# An antibody Fv against a small CPxCG-related zinc finger protein

The target is a small CPxCG-related zinc finger protein from Actinomycetes, possibly just one domain of it.

Target sequence: MGEDWRLTGQEASLVGRPLRLARWVPYRPGWDHDHCEFCWAEISDDETSHADFSEAWVTADDNRTWVCPACFDDFRGRFGWTIVT

Starting Fv: VH: QVQLKESGPGLVAPSQSLSITCTVSGFSLTNSEVHWVRQPPGKGLEWLGIIVNEYKNFYDSALMSRLSISKDNSKSQVFLKMNSLQSTDTAMYYCASRGSGGSPSMHYWGQGTLVTVSA VL: DVLMTQTPLSLPVSLGDQASISCRSSQILSLRYLDNYLEWYLQKPGQSPKLLIYKISNRASGVPDRFSGSGSGTDFTLKISGVEAEDLGVYYCFQSLGGLFTFGGGTQLEIK

Here is the predicted structure of the unmutated complex.
Amino acid sequence: MGEDWRLTGQEASLVGRPLRLARWVPYRPGWDHDHCEFCWAEISDDETSHADFSEAWVTADDNRTWVCPACFDDFRGRFGWTIVT
Amino acid sequence: QVQLKESGPGLVAPSQSLSITCTVSGFSLTNSEVHWVRQPPGKGLEWLGIIVNEYKNFYDSALMSRLSISKDNSKSQVFLKMNSLQSTDTAMYYCASRGSGGSPSMHYWGQGTLVTVSA
Amino acid sequence: DVLMTQTPLSLPVSLGDQASISCRSSQILSLRYLDNYLEWYLQKPGQSPKLLIYKISNRASGVPDRFSGSGSGTDFTLKISGVEAEDLGVYYCFQSLGGLFTFGGGTQLEIK
Repeated sequence: MGEDWRLTGQEASLVGRPLRLARWVPYRPGWDHDHCEFCWAEISDDETSHADFSEAWVTADDNRTWVCPACFDDFRGRFGWTIVT
Repeated sequence: QVQLKESGPGLVAPSQSLSITCTVSGFSLTNSEVHWVRQPPGKGLEWLGIIVNEYKNFYDSALMSRLSISKDNSKSQVFLKMNSLQSTDTAMYYCASRGSGGSPSMHYWGQGTLVTVSA
Repeated sequence: DVLMTQTPLSLPVSLGDQASISCRSSQILSLRYLDNYLEWYLQKPGQSPKLLIYKISNRASGVPDRFSGSGSGTDFTLKISGVEAEDLGVYYCFQSLGGLFTFGGGTQLEIK
């Protein structure tokens, strides 16, 4: 039982959000990475030596918030995400 | 040539609010992330929060109810605001930015600005 | 909450010695899909902190190869081979895995 240490209370805005699986692209010119909302894994293109993931889940309504594949699997039941294809 | 510089009020009365400005140069703030870290006199470093872009802030969970981080990209400035100051908030306050290439969290640091909360 | 505990609190050495600084987390910080994000910083007297090591064992640009990091699970170590006067100061570990963003309490490296 015990609370997952990746859950900090700052992720409430993700409850019920629509997510889509996407290859990472810059949010805007010159932006070179994002982070998973839960585990802070680096999400960026697969040519960088620093990327933990190059494909991950992003909030489909605004393309601003990323969830790595592992945290998606671990937390989808808790957050009730809607899957957009 | 990357530089960050903190500017704060110096002395603040208890229960008031703290506002500190981090001015950056040598890189575009639009595409950068900035951390705030403090160090009470004679004590260790304490991480406060990060602003990644205009949509994403993340704070120390114990302080999040009192903290706000924002930025103005056109002025190359990041702002820290902390409400309800107590004497335990006396510290050197730093801003720090990651280096190019994406991996190190806090490669560049400002010189810090001392804030004293006088009881 | 996860605590990062450093030992020793103070480490007196002679120039040229090897030094070893420990950082331990209060919980196992293991994710099945990520390496750990443990970092090391040096703060020299009167200066801002400087990044030395990221992701456990990678030296930041310009950091001499006498600095090496290692560890896994809850236990991490910074080693300095052949301590020089410029290495004196306070060393901090920093954990950012899982958004923890937590510094250790610091280890003062000083000359005997």

Residues are numbered sequentially along each chain. Every structure and effect here is computed, and none rests on a binding measurement.

In the starting design, heavy CDR1 and CDR2 lie against target Trp31, His33, His35 and Trp40, flanked by salt bridges to target Arg28 and Glu37. Heavy CDR3 reaches target Glu42 and His50. Light CDR1 stretches from target Trp5 to Asp52, Phe53 and Asp74, while light CDR3 meets target Trp5, Cys39 and Trp40. Each variant is compared with the parent, the best design up to that point.

## Light CDR1 and the outlying heavy contacts

Light L29M is predicted to leave binding about the same. Methionine rests on target Trp5 as leucine does, suggesting that either greasy side chain suits this indole. Heavy Asn31 also gains a hydrogen bond to the backbone of target Gly30.

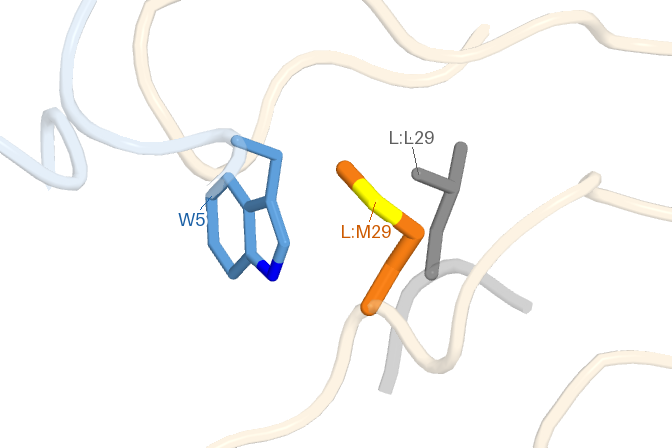
Light L29M beside target Trp5, with the old side chain gray, the new one orange and target residues blue. Only one of the repeated predictions is pictured each time, with dashes for its possible hydrogen bonds; a bond that most other predictions lack is treated as absent in the text.

With heavy F58A, computed binding hardly moves. The CDR2 phenylalanine lies against target Thr8 and Gln10, whereas alanine touches target Trp40, and heavy Lys56 adds contact with target His35. The ring's packing on polar residues seems dispensable.

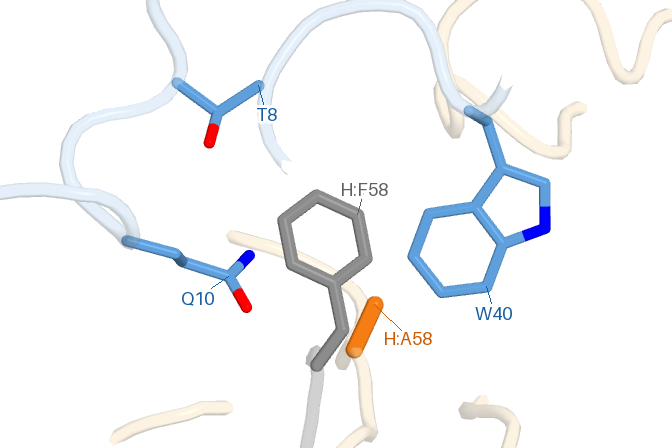
Heavy F58A with target Thr8, Gln10 and Trp40.

Light Y33E is computed to be roughly neutral. Tyrosine sits against target Phe53 and Ala70, while glutamate finds no lasting partner. Neighbouring light Leu34 picks up Phe53, which may offset the loss.

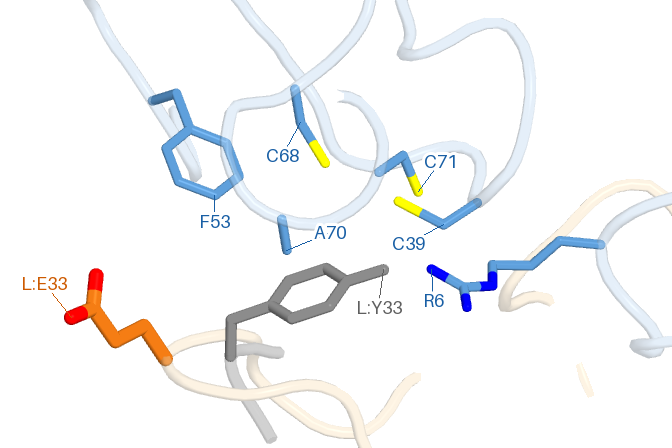
Light Y33E with target Phe53, Ala70 and nearby residues.

Light L34M is predicted to bind about as tightly as the parent. Leucine touches target Ala41 and Asp52, and methionine keeps only Ala41. Nonpolar contact with the aspartate probably contributes little.

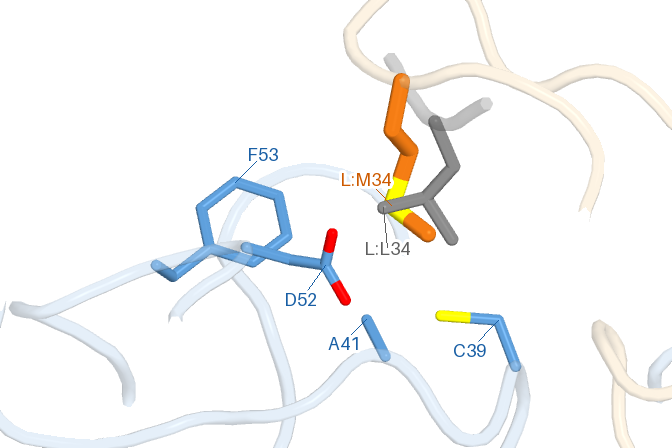
Light L34M with target Cys39, Ala41, Asp52 and Phe53.

Computed binding also holds steady with light Y37F. Tyrosine leans on target Asp52 and hydrogen-bonds to it, whereas phenylalanine, lacking the hydroxyl, only grazes target Cys39. Water may serve the aspartate about as well.

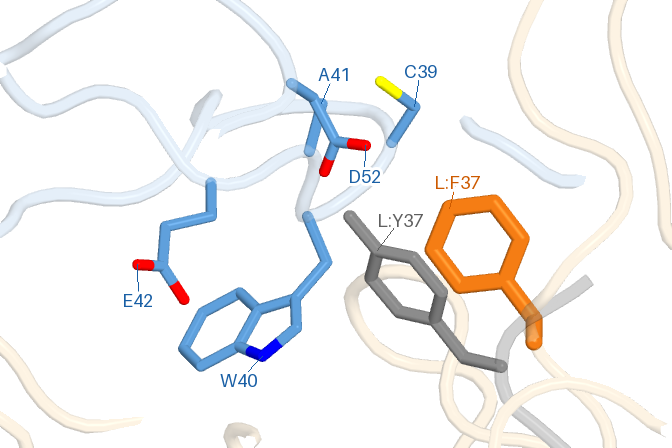
Light Y37F with target Cys39, Asp52 and nearby residues.

Heavy R98K makes little difference to predicted binding. The CDR3 arginine forms a salt bridge with target Glu42, and the shorter lysine holds no consistent contact, although heavy Asn31 gains a bond to the backbone of target Gly30. The bridge appears optional here.

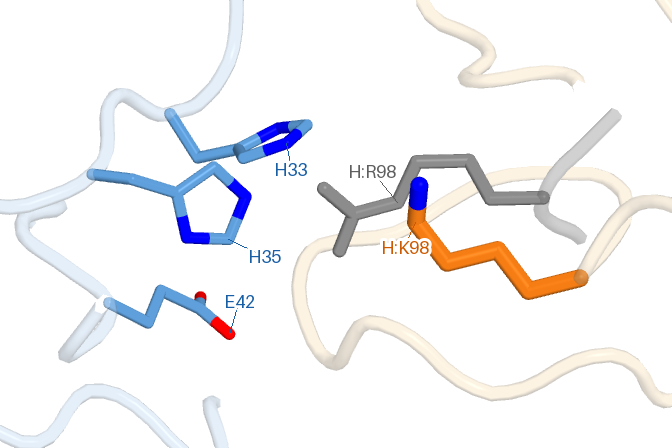
Heavy R98K with target His33, His35 and Glu42.

Light Y37W leaves computed binding essentially unchanged. The larger ring trades tyrosine's contacts with target Asp52 for packing on target His50. Like the phenylalanine variant, it suggests that the hydroxyl is unnecessary. None of these swaps is carried forward.

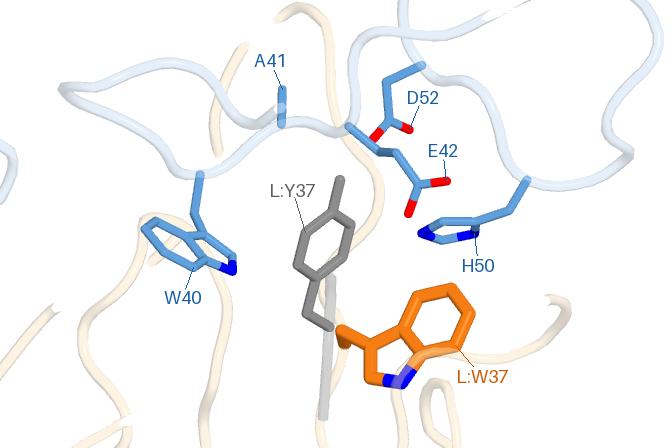
Light Y37W with target His50, Asp52 and nearby residues.

## The histidine pair, Phe53, Arg28 and Trp40

Heavy E33D is predicted to strengthen binding. Both acids hydrogen-bond to target His33 and His35 from CDR1, and heavy Lys56 now also lies against His35. With one methylene fewer, aspartate may hold the same partners at less cost in flexibility, though the contacts alone do not establish this. The variant becomes the parent.

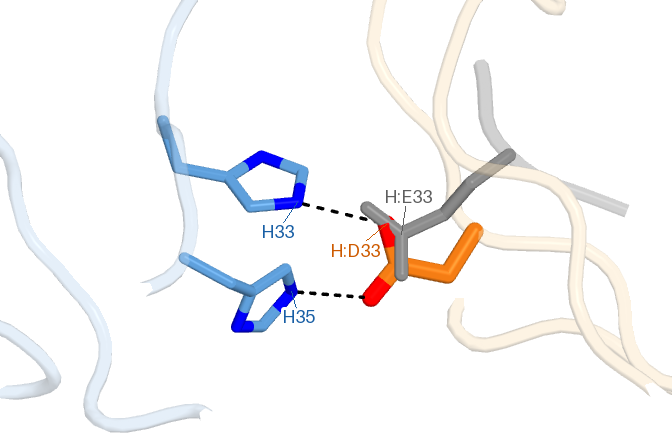
Heavy E33D with target His33 and His35.

Light Y33G is predicted to bind more weakly. Tyrosine's packing on target Phe53 and Ala70 disappears, while heavy Val52 gains contact with target His33. Glutamate sheds the same packing without penalty in the earlier parent, so the cost may come from glycine loosening the loop, or from light Leu34 not taking over Phe53.

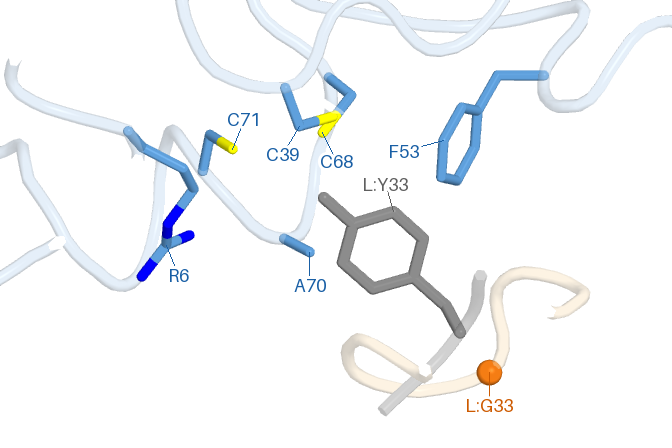
Light Y33G with target Phe53, Ala70 and nearby residues.

Computed binding goes down with heavy E54D. The CDR2 glutamate pairs with target Arg28, but aspartate turns to target Arg64. Heavy Lys56 loses its packing on target His35 and Trp40, although light Leu34 gains target Phe53. The longer reach probably helps keep CDR2 seated, so shortening an acid is no general recipe.

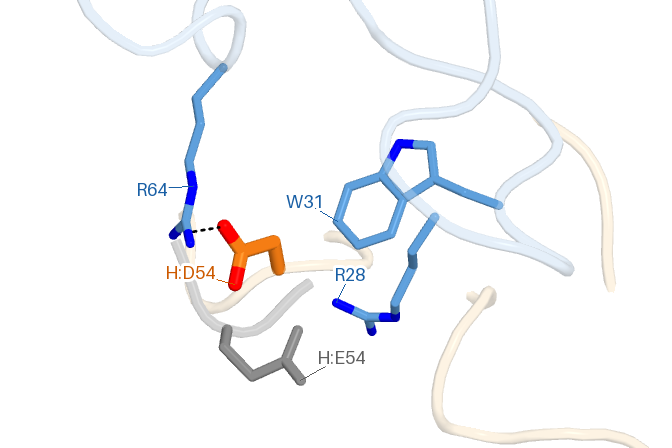
Heavy E54D with target Arg28, Trp31 and Arg64.

Light F101L is predicted to weaken binding sharply. The CDR3 phenylalanine rests against target Trp40, a contact leucine cannot maintain, and heavy Lys56 slips off target His35. Hydrophobicity alone seems insufficient, with the indole likely needing a broad, flat partner.

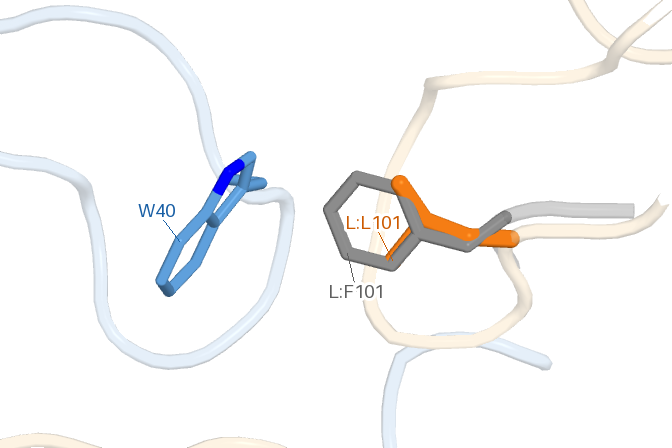
Light F101L with target Trp40.

## The Tyr27, Trp31 and Arg64 patch

Heavy Y55S is computed to be strongly unfavorable. In the current parent, this CDR2 tyrosine nestles against target Tyr27, Trp31 and Arg64 and hydrogen-bonds to the arginine. Serine keeps a hydrogen bond to Arg64 but none of the packing, and heavy Lys56 loses target His35. That points to the ring as the valuable part.

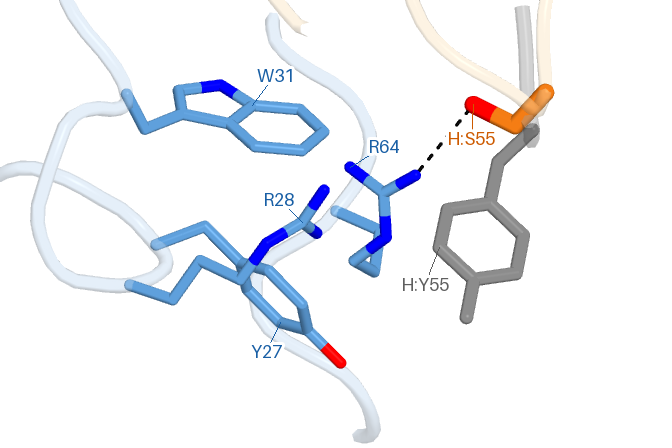
Heavy Y55S with target Tyr27, Arg28, Trp31 and Arg64.

Heavy Y55F is predicted to bind more tightly. Phenylalanine retains the packing on target Tyr27, Trp31 and Arg64 without the hydrogen bond. Elsewhere, heavy Asn31 bonds to the backbone of target Asp32, and light Lys55 regains its starting salt bridge with target Asp52. The hydroxyl may cost more to shield from water than its bond repays. This swap joins heavy E33D in the parent.

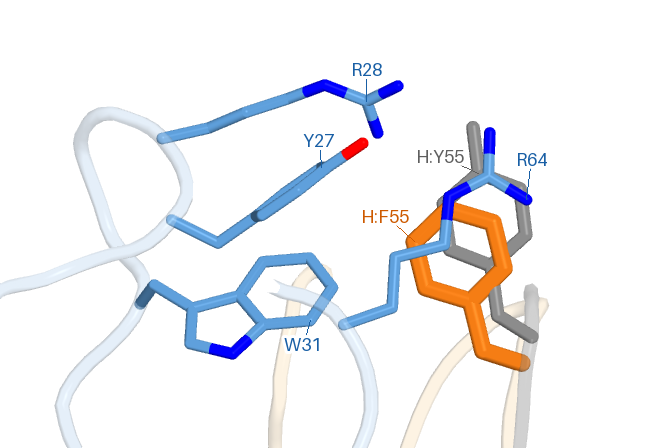
Heavy Y55F with target Tyr27, Arg28, Trp31 and Arg64.

## Heavy CDR3 and the surface around Trp31 and His33

Heavy G102S is predicted to weaken binding. Glycine only brushes target Glu42, and serine only brushes target His50. The bridge from light Lys55 to target Asp52 is lost, while heavy Val52 gains target His33. Such faint local contacts explain little, though CDR3 may need glycine's backbone freedom.

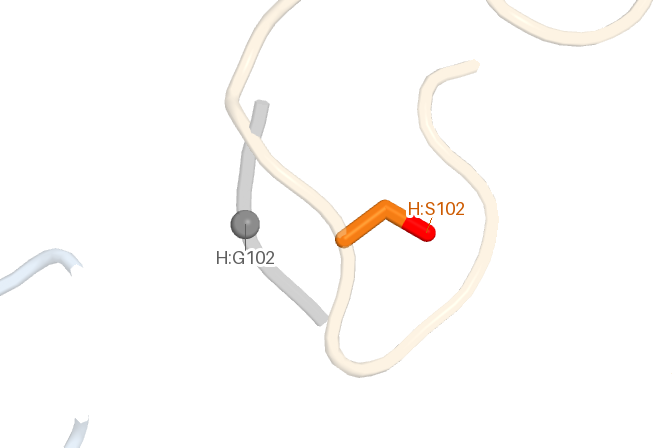
Heavy G102S, with the old binder laid onto the new pose and no target residue near enough to draw.

With heavy T30I, computed binding stays about level. Threonine and isoleucine both touch target Trp31 from CDR1, and the extra hydrophobic bulk apparently adds nothing. The parent stands.

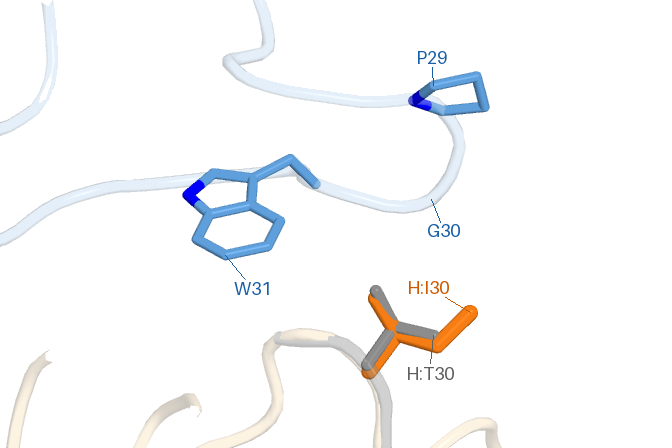
Heavy T30I with target Pro29, Gly30 and Trp31.

Heavy S105W is computed to be about neutral. Serine has no regular partner, whereas tryptophan reaches target His50, and the backbone of heavy Gly102 bonds to target Glu42. These additions bring no evident gain, and the swap is not kept.

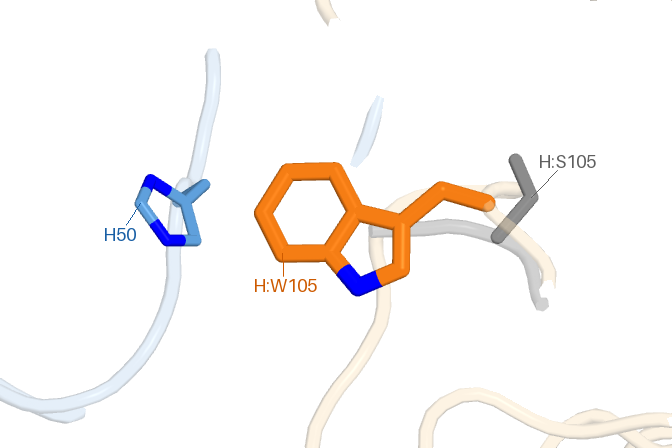
Heavy S105W with target His50.

Computed binding goes down steeply with heavy F55H. Histidine keeps none of phenylalanine's packing on target Tyr27, Trp31 and Arg64. Heavy Asn31 also loses hydrogen bonds to target Asp32 and His33, and light Lys55 loses target Asp52. Together with serine and tyrosine, this suggests that the patch needs a largely nonpolar ring, and imidazole is too small or too polar.

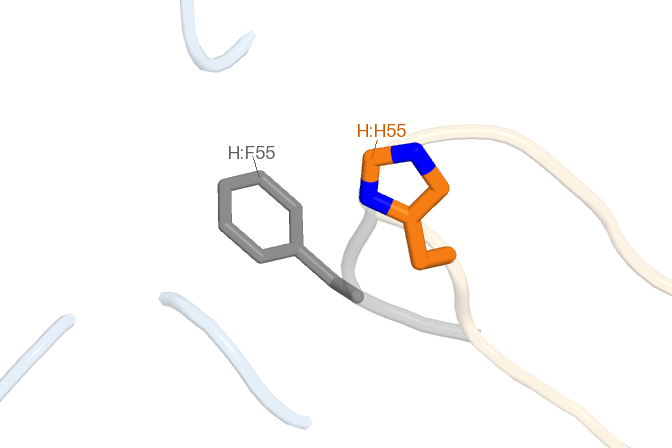
Heavy F55H, with the old binder laid onto the new pose and no target residue close enough to show.

Heavy D33N is predicted to bind far more weakly. Aspartate bonds to target His33 and His35, but the neutral amide keeps only His33. Heavy Asn31 loses a bond to His33, and the salt bridges from heavy Arg98 to target Glu42 and light Arg32 to target Asp74 vanish. Since both acids engage both histidines and the similarly sized amide does not, the carboxylate looks essential.

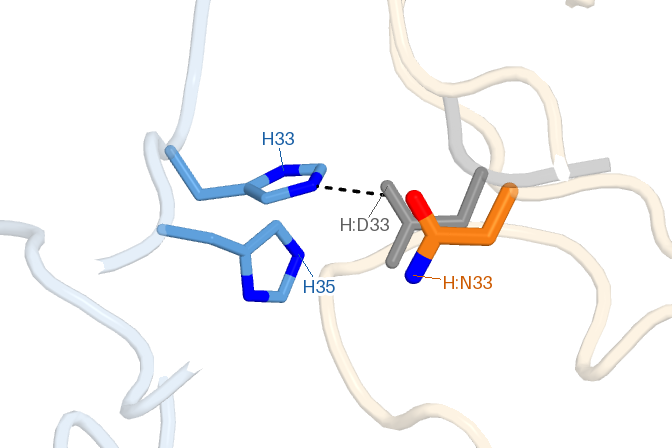
Heavy D33N with target His33 and His35.

## The whole interface

The best design carries heavy E33D + Y55F and is predicted to bind much more tightly than the start, with moderate confidence in the modelled interface.

Final Fv: VH: QVQLKESGPGLVAPSQSLSITCTVSGFSLTNSDVHWVRQPPGKGLEWLGIIVNEFKNFYDSALMSRLSISKDNSKSQVFLKMNSLQSTDTAMYYCASRGSGGSPSMHYWGQGTLVTVSA VL: DVLMTQTPLSLPVSLGDQASISCRSSQILSLRYLDNYLEWYLQKPGQSPKLLIYKISNRASGVPDRFSGSGSGTDFTLKISGVEAEDLGVYYCFQSLGGLFTFGGGTQLEIK

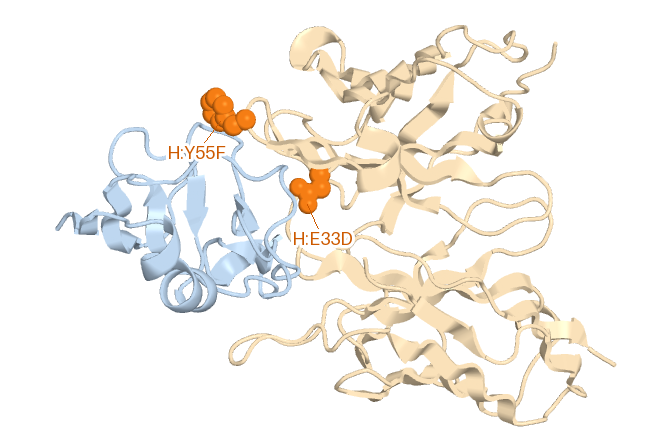
The final complex, with the target pale blue, the binder pale orange and side chains that differ from the start as orange spheres.

The predictions favor a short acid at heavy 33 for target His33 and His35, and phenylalanine at heavy 55 for target Tyr27, Trp31 and Arg64. They also favor keeping phenylalanine at light 101 against target Trp40, glutamate at heavy 54 to reach target Arg28, and glycine at heavy 102.

Light 29, 34 and 37 and heavy 30, 58, 98 and 105 tolerate the swaps tried, each taken singly, with no predicted gain. The changes to avoid are removing the charge at heavy 33, putting a small or polar side chain at heavy 55, shortening the acid at heavy 54, replacing the ring at light 101 with leucine, and introducing glycine at light 33 or serine at heavy 102.